# Shaping a minibinder around a phenylalanine on a DUF5072 protein

A phenylalanine stood on a helix of the target, a DUF5072 domain-containing protein, with charged side chains nearby and a stretch of strand alongside. An 82-residue minibinder was modelled over this patch. Every structure and every effect on binding described here came from computer prediction, and none was measured.

The target sequence: MLQQFSIIELIKQIQKTVLSGTGKKCYDHVEKGQASPFYYAELVQTKPANTKTMYVTEYTVNIHVVSESGKTSVPLFKEIQALEEAMTADIDIPEPYELIYQMYNGIQSAYKEKDTNEKHAVLNYTFKVCYGYMVK

The starting binder: QRRRYRSAENEEERKEVRKLMIAILEKAEKLIEEKGGDDDEKEKAEDFLDDLAWFIFEISETDPSAALKFLQDLEKLIFDDQ

Modelled complex:
Amino acid sequence: MLQQFSIIELIKQIQKTVLSGTGKKCYDHVEKGQASPFYYAELVQTKPANTKTMYVTEYTVNIHVVSESGKTSVPLFKEIQALEEAMTADIDIPEPYELIYQMYNGIQSAYKEKDTNEKHAVLNYTFKVCYGYMVK
Amino acid sequence: QRRRYRSAENEEERKEVRKLMIAILEKAEKLIEEKGGDDDEKEKAEDFLDDLAWFIFEISETDPSAALKFLQDLEKLIFDDQ
């Protein structure tokens, strides 16, 4: 029986890649009072992406960038740059699964939090993961 | 439509835009702090600079070449008369 690559494992591998490339922790949820700066990853959707020969799931993930408070947005732009650089490395997908590709889809939104003066950006990524082959 | 808009050339230009934008913003922040003036004047200058940075940032995702050229022209305007 074929099993899709786990969403939990996908998020863990993203967290590892972000930590390795930025030196900062990437969370899978945000608690009230979480000290900035930080990243967090959330699954947006999954969908089938089978080819003629492969069972594939497509995962869409948003990685949030929350910068420190301050007078300007320089910290936000620096944290975005750091995340973009870290995610040029493909995430590690363990056997028997295969990463077909990892695509950066750009920044979906960015804004300033008025009350805390924290700044926020959302970077969107697509991962296609093969979980088996169609053999006859 | 082109789903793969992130060619190798575009990525290099985006890197330059990010780098140059951060450098200009940091230099401009220092100039504002050194200039003096009252707190209201400094805050207004910082707000204008930040709005400009967000504008450039939005452009950089769709037209990094235009964003880069704008930043290069801006750098000359702000700093070359020193």

The phenylalanine was target Phe77, surrounded by binder Met21, Ile22 and Leu25 from the first helix and Trp54 and Phe57 from the second. In each round, a script made two substitutions in the working design, the best binder so far.

## The aromatic centre and its polar rim

Round 1 tried p.Lys15Val + p.Trp54Tyr. Lys15 had grazed target Gln81, while Trp54 had hydrogen-bonded to target Ser73 and lain against that residue, Leu76, Phe77, Ala110, Tyr111 and Lys112. With these substitutions, the binder was predicted to bind far worse. No reliable complex emerged. Tyrosine's smaller ring may have underfilled the tryptophan's site, though either substitution could have contributed.

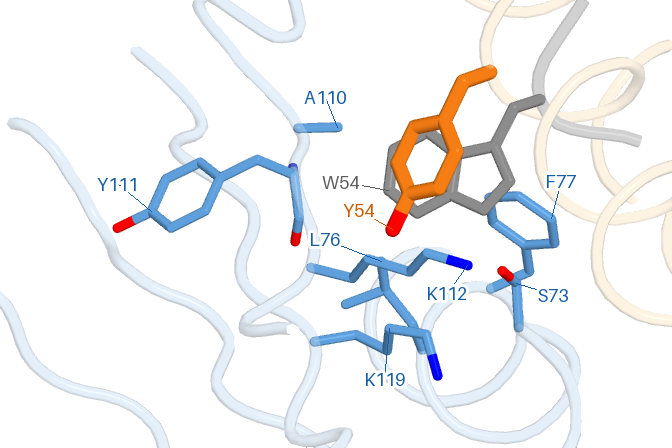
p.Trp54Tyr near target Ser73, Phe77 and Ala110, with the old side chain gray, the new one orange and target residues blue. The close-ups each come from a single predicted structure, whose polar contacts are dashed; the text follows the consensus of the predictions, so the two can differ.

Round 2 brought p.Glu29Met + p.Glu43Asp. Glu29 had packed against and hydrogen-bonded to target Thr72; Glu43 had no lasting partner. The pair left the predicted hold about as it was. Met29 still leaned on Thr72, and Asp43 brushed target Lys71, suggesting that the hydrogen bond was dispensable. The working design stayed unchanged.

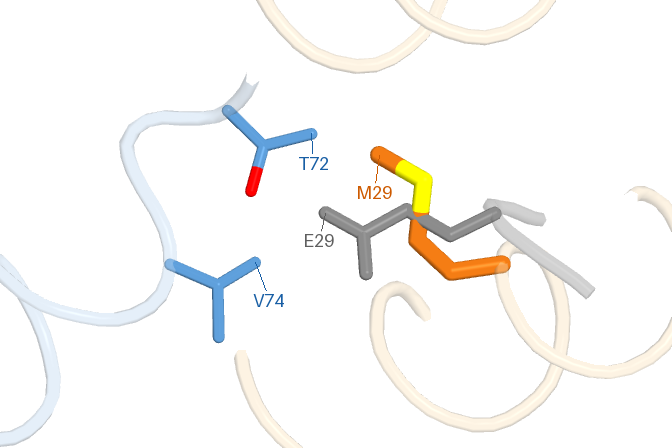
p.Glu29Met beside target Thr72 and Val74.

In round 3 came p.Arg3Gln + p.Arg18Gln. Arg3 had made no steady contact, and Arg18 had formed a salt bridge with target Glu84. This variant was about level with the working design in predicted binding and was not kept. Gln18 only skimmed target Gln81 and Glu84, but binder Arg14 took over the salt bridge, which probably compensated.

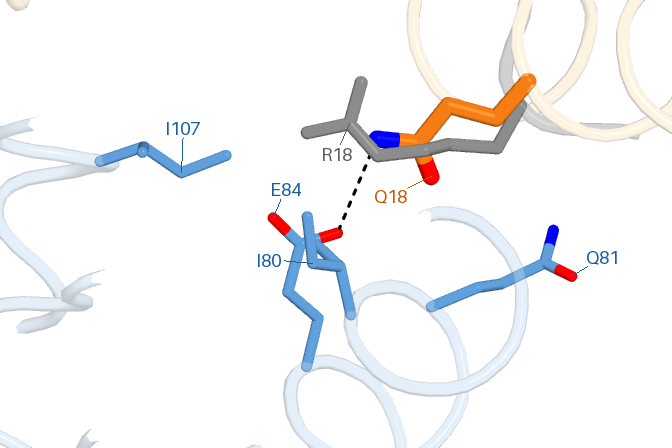
p.Arg18Gln near target Gln81, Glu84 and Ile107.

Round 4 combined p.Glu26Trp + p.Trp54Tyr, replacing the salt-bridge partner of target Lys78 and the large ring beside target Phe77. Predicted affinity was greatly diminished. The binder found no convincing placement, perhaps because it had lost both a charge pair and a broad packing surface.

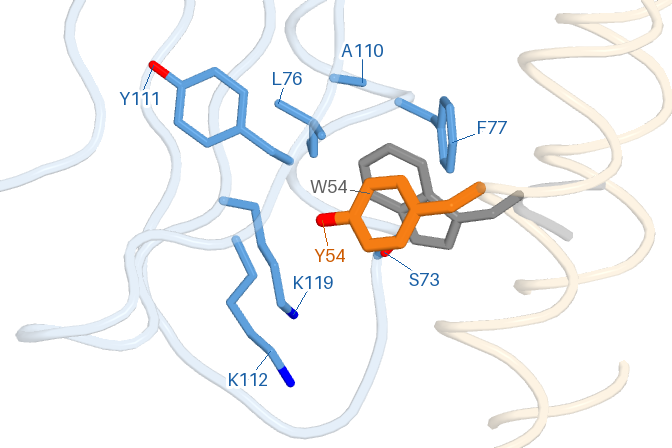
p.Trp54Tyr among target Ser73, Leu76, Phe77 and Ala110.

Round 5 was p.Glu26Ala + p.Phe57Leu. Glu26 had paired with target Lys78, and Phe57 had rested on target Phe77 and Ile107. Together, the substitutions likely made a much looser binder in the model. The pose was too uncertain to read. Alanine cannot form a salt bridge and leucine lacks a flat aromatic face, so either loss could have mattered.

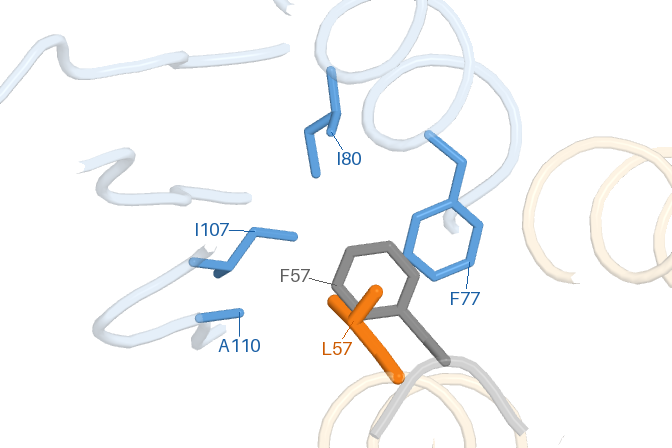
p.Phe57Leu near target Phe77, Ile80, Ile107 and Ala110.

Round 6 used p.Glu26Gln + p.Trp54Phe, again at the residues that had met target Lys78 and the Ser73–Phe77 patch. According to the structural model, binding decreased sharply. No dependable pose remained. Glutamine kept the length but not the charge, and phenylalanine offered a smaller ring with no hydrogen-bond donor, so close resemblance apparently was not enough.

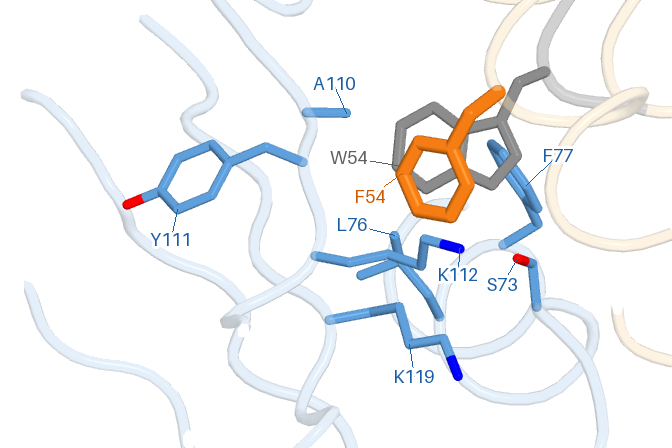
p.Trp54Phe beside target Ser73, Phe77 and Tyr111.

## The binder's N-terminus and second helix

Round 7 introduced p.Arg4Thr + p.Ile59Leu, at positions that had no steady contact with the target. With this pair, the binder was predicted to bind better, and the variant became the working design. Neither new residue engaged the target, but binder Arg6 now lay against target Asn105 and Gly106, while binder Asp50 lost its packing on target Ser73. The effect may have been indirect, through the seating of the N-terminus, and could not be assigned to either substitution alone.

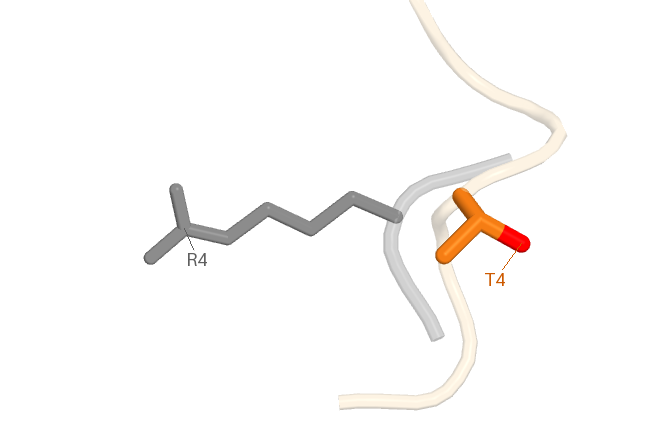
p.Arg4Thr, with the old binder laid onto the new pose and no target residue close enough to draw.

Round 8 paired p.Arg3Gln + p.Trp54Tyr. Arg3 now grazed target Asn105, and Trp54 still spanned the patch from target Ser73 to Lys112. The modelled hold became far looser. Gln3 brushed target Ile100, while Tyr54 kept only target Phe77 and Ala110 and made no hydrogen bond to Ser73. Binder Leu25 left target Val74, and binder Glu46 met target Thr72. Since Gln3 had been tolerated in round 3, the smaller ring was the likelier cause.

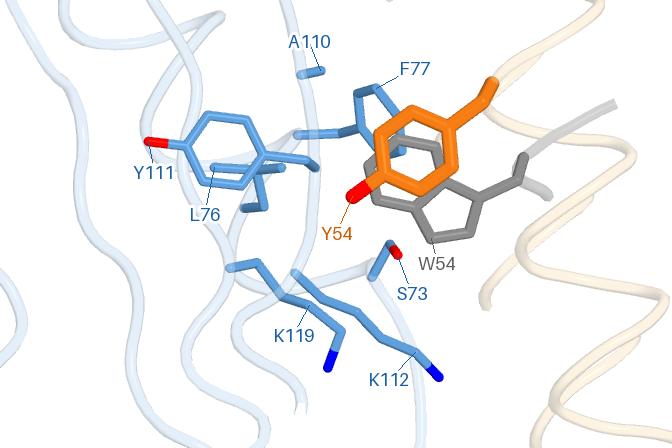
p.Trp54Tyr near target Ser73, Phe77, Ala110 and Lys112.

Round 9 tested p.Arg6Gly + p.Trp54Tyr. Arg6 had packed on target Asn105 and Gly106, and Trp54 had filled its site beside target Phe77. This variant was predicted to be a far weaker binder. Its position could not be trusted. Glycine may have loosened the binder's short strand, on top of the trouble that kept accompanying Tyr54.

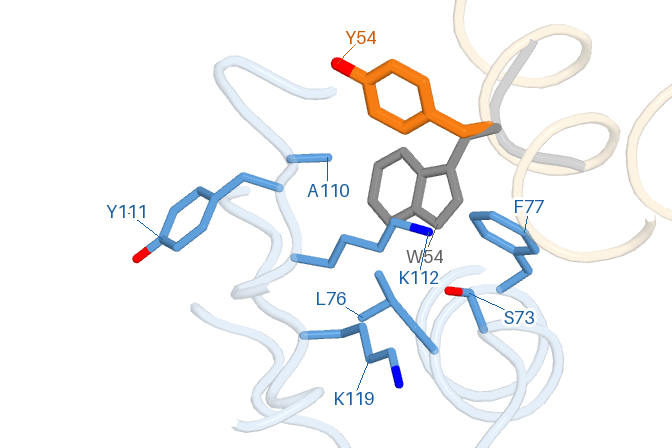
p.Trp54Tyr, laid onto the earlier design's pose, near target Ser73, Phe77 and Ala110.

Round 10 made p.Arg3Asn + p.Glu61Val. Arg3 had just reached target Asn105; Glu61 had packed on target Ile107, close to the like charge of target Glu84. Computed affinity fell steeply. Neither replacement held a contact, binder Arg6 left target Asn105 and Gly106, and binder Arg18 left target Gln81. Valine removed the repulsion but was probably too short to reach Ile107.

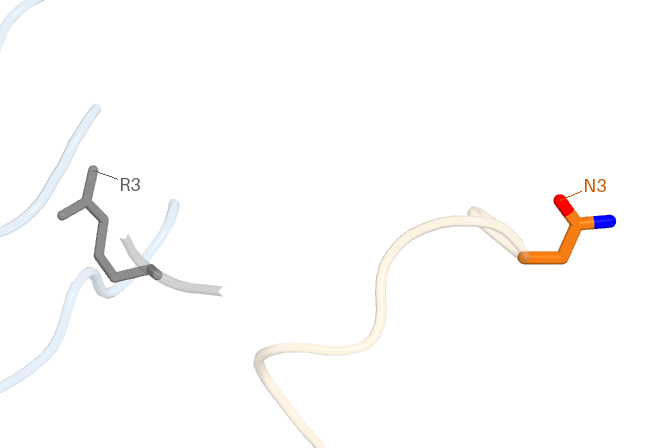
p.Arg3Asn, with the old binder laid onto the new pose and no target residue within drawing range.

## Along the target helix, from Val74 to Lys78

Round 11 applied p.Glu26Asn + p.Asp51Trp. Glu26 had both packed on and salt-bridged to target Lys78, whereas Asp51 had only skimmed target Lys112. The prediction pointed to a much looser binder. Asn26 managed a hydrogen bond to Lys78, probably a poor replacement for a charge pair, and Trp51 found no partner. Binder Leu25 lost target Phe77, and binder Arg6 lost its packing too.

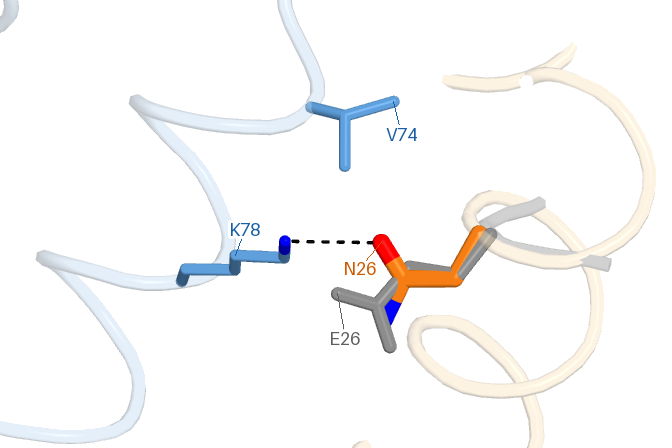
p.Glu26Asn beside target Val74 and Lys78.

Round 12 joined p.Glu26Ala + p.Glu46Gln, changing the partner of target Lys78 and a residue that had brushed target Lys71. The structural model showed a large decrease in binding. Ala26 reached nothing, and binder Glu29 lost contact with target Val74. Because Gln46 brushed Lys71 as before, the missing salt bridge seemed the better explanation.

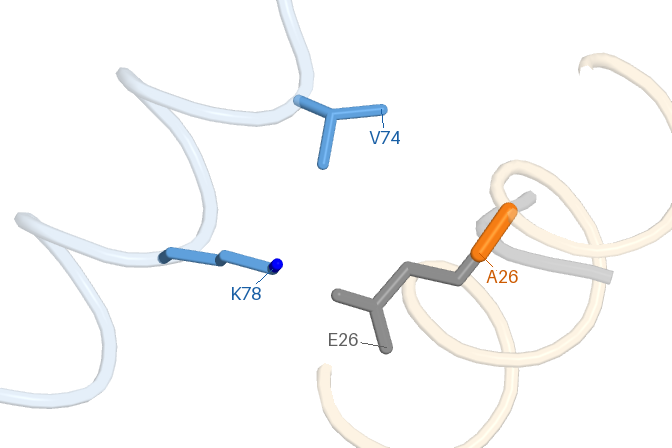
p.Glu26Ala near target Val74 and Lys78.

Round 13 tried p.Lys15Val + p.Met21Lys. Lys15 had no steady partner in this working design, and Met21 had rested on target Phe77. Once these were changed, the binder was expected to bind far worse. Neither new residue engaged the target, and the pose shifted. Binder Leu25 came off Phe77 and binder Arg6 lost its contacts, despite fresh packing on target Thr72, Val74 and Glu84. A charged lysine probably suited the hydrophobic cluster poorly.

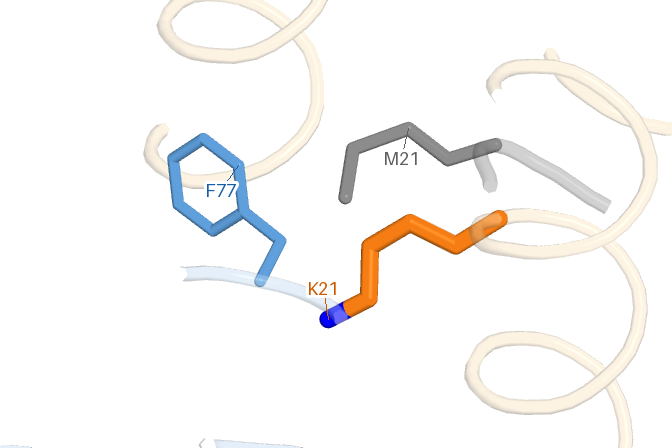
p.Met21Lys beside target Phe77.

Round 14 brought p.Arg3Lys + p.Glu26Thr, where the old residues had grazed target Asn105 and paired with target Lys78, respectively. The predicted hold was looser, though the drop was less severe than with the other Glu26 variants. Lys3 had no steady contact, and the short, neutral Thr26 only skimmed target Val74 and Lys78. Binder Glu61 no longer sat near target Glu84, which may have softened the loss.

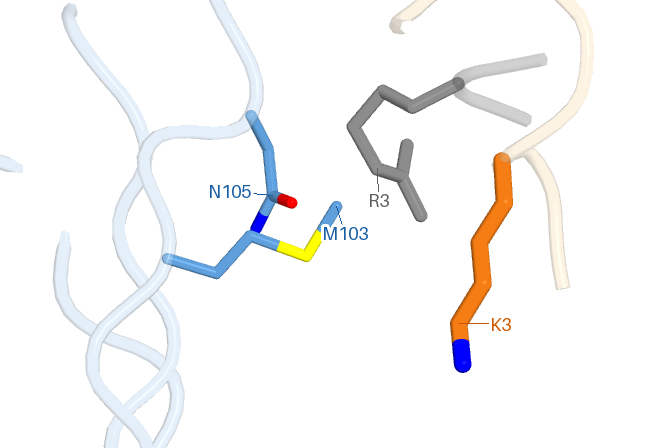
p.Arg3Lys near target Met103 and Asn105.

Round 15 was p.Leu25Asp + p.Glu61Asp. Leu25 had covered target Val74 and Phe77, and Glu61 had lain on target Ile107. The variant was a far weaker binder in the prediction. No credible complex formed. Burying a carboxylate against nonpolar side chains is costly, a plausible cause, though Asp61 may have shared responsibility.

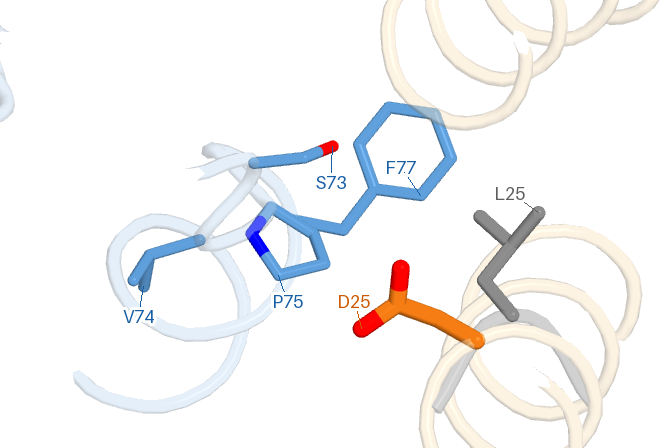
p.Leu25Asp near target Ser73, Val74, Pro75 and Phe77.

## Between target Glu84 and Ile107

Round 16 combined p.Arg18Lys + p.Glu61Asp. Arg18 had packed on target Gln81 and salt-bridged to target Glu84, while Glu61 had touched target Ile107. Predicted affinity dropped a long way. Lys18 kept the salt bridge and now packed on Glu84, but Asp61 had no steady contact. As with valine, a shorter side chain at 61 may have cost the reach to Ile107.

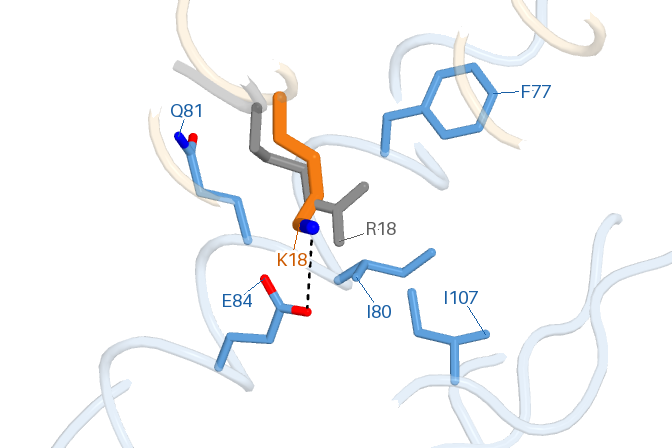
p.Arg18Lys near target Gln81, Glu84 and Ile107.

Round 17 made p.Glu61Arg + p.Asp81Asn. Glu61 had packed on target Ile107 near the negative charge of target Glu84, and binder Asp81 had no lasting partner. The pair likely made a tighter binder, by the model's estimate, and was carried forward. Arg61 kept the Ile107 packing and hydrogen-bonded to the backbone of target Ile107 and Gln108, while Asn81 stayed unengaged. The pose shifted: binder Thr4 met target Asp90 and Ile100, binder Arg6 left target Asn105 and Gly106, and binder Arg18 left target Gln81. Arginine's reach and positive charge plausibly helped, though it was never tested alone.

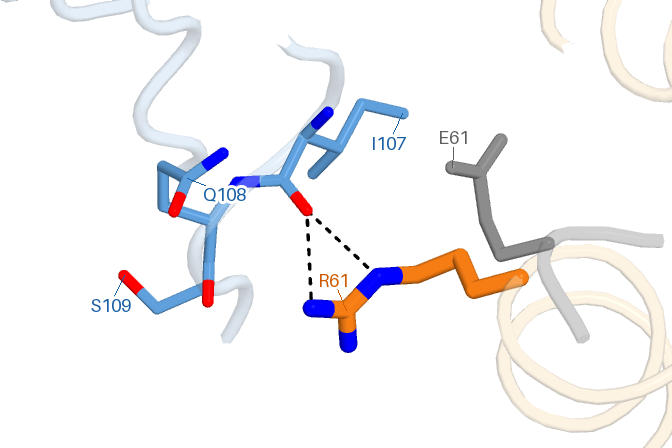
p.Glu61Arg beside target Ile107, Gln108 and Ser109.

## What this target wants

The best design came from round 17 and carried p.Arg4Thr + p.Ile59Leu + p.Glu61Arg + p.Asp81Asn. It was predicted to bind far better than the start, with a confidently modelled interface.

Its sequence: QRRTYRSAENEEERKEVRKLMIAILEKAEKLIEEKGGDDDEKEKAEDFLDDLAWFIFELSRTDPSAALKFLQDLEKLIFDNQ

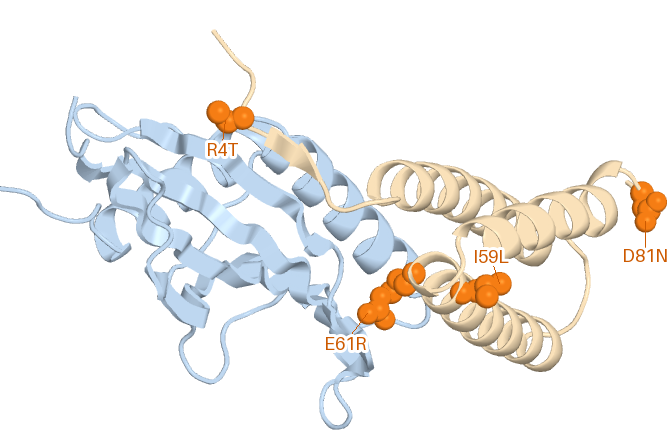
The whole final complex, with the target pale blue, the binder pale orange and side chains that differ from the start as orange spheres.

The predictions favored a hydrophobic collar around target Phe77, built from binder Met21, Ile22, Leu25, Trp54 and Phe57, with the tryptophan also hydrogen-bonding to target Ser73. Around it, the best design matched charges: binder Glu26 with target Lys78, binder Asp50 with target Lys112, and binder Arg18 with target Glu84. At binder position 61, a long side chain that could reach target Ile107 and donate hydrogen bonds was preferred. The N-terminal stretch added backbone pairing with target Gln102 and Tyr104, while binder Thr4 hydrogen-bonded to target Asp90.

Substitutions always came in pairs, so each position's role remained an inference. Binder positions 29 and 43 looked tolerant. The predictions favored avoiding smaller side chains at 54 and 57, charges at 21 and 25, short residues at 61, and any loss of the glutamate at 26.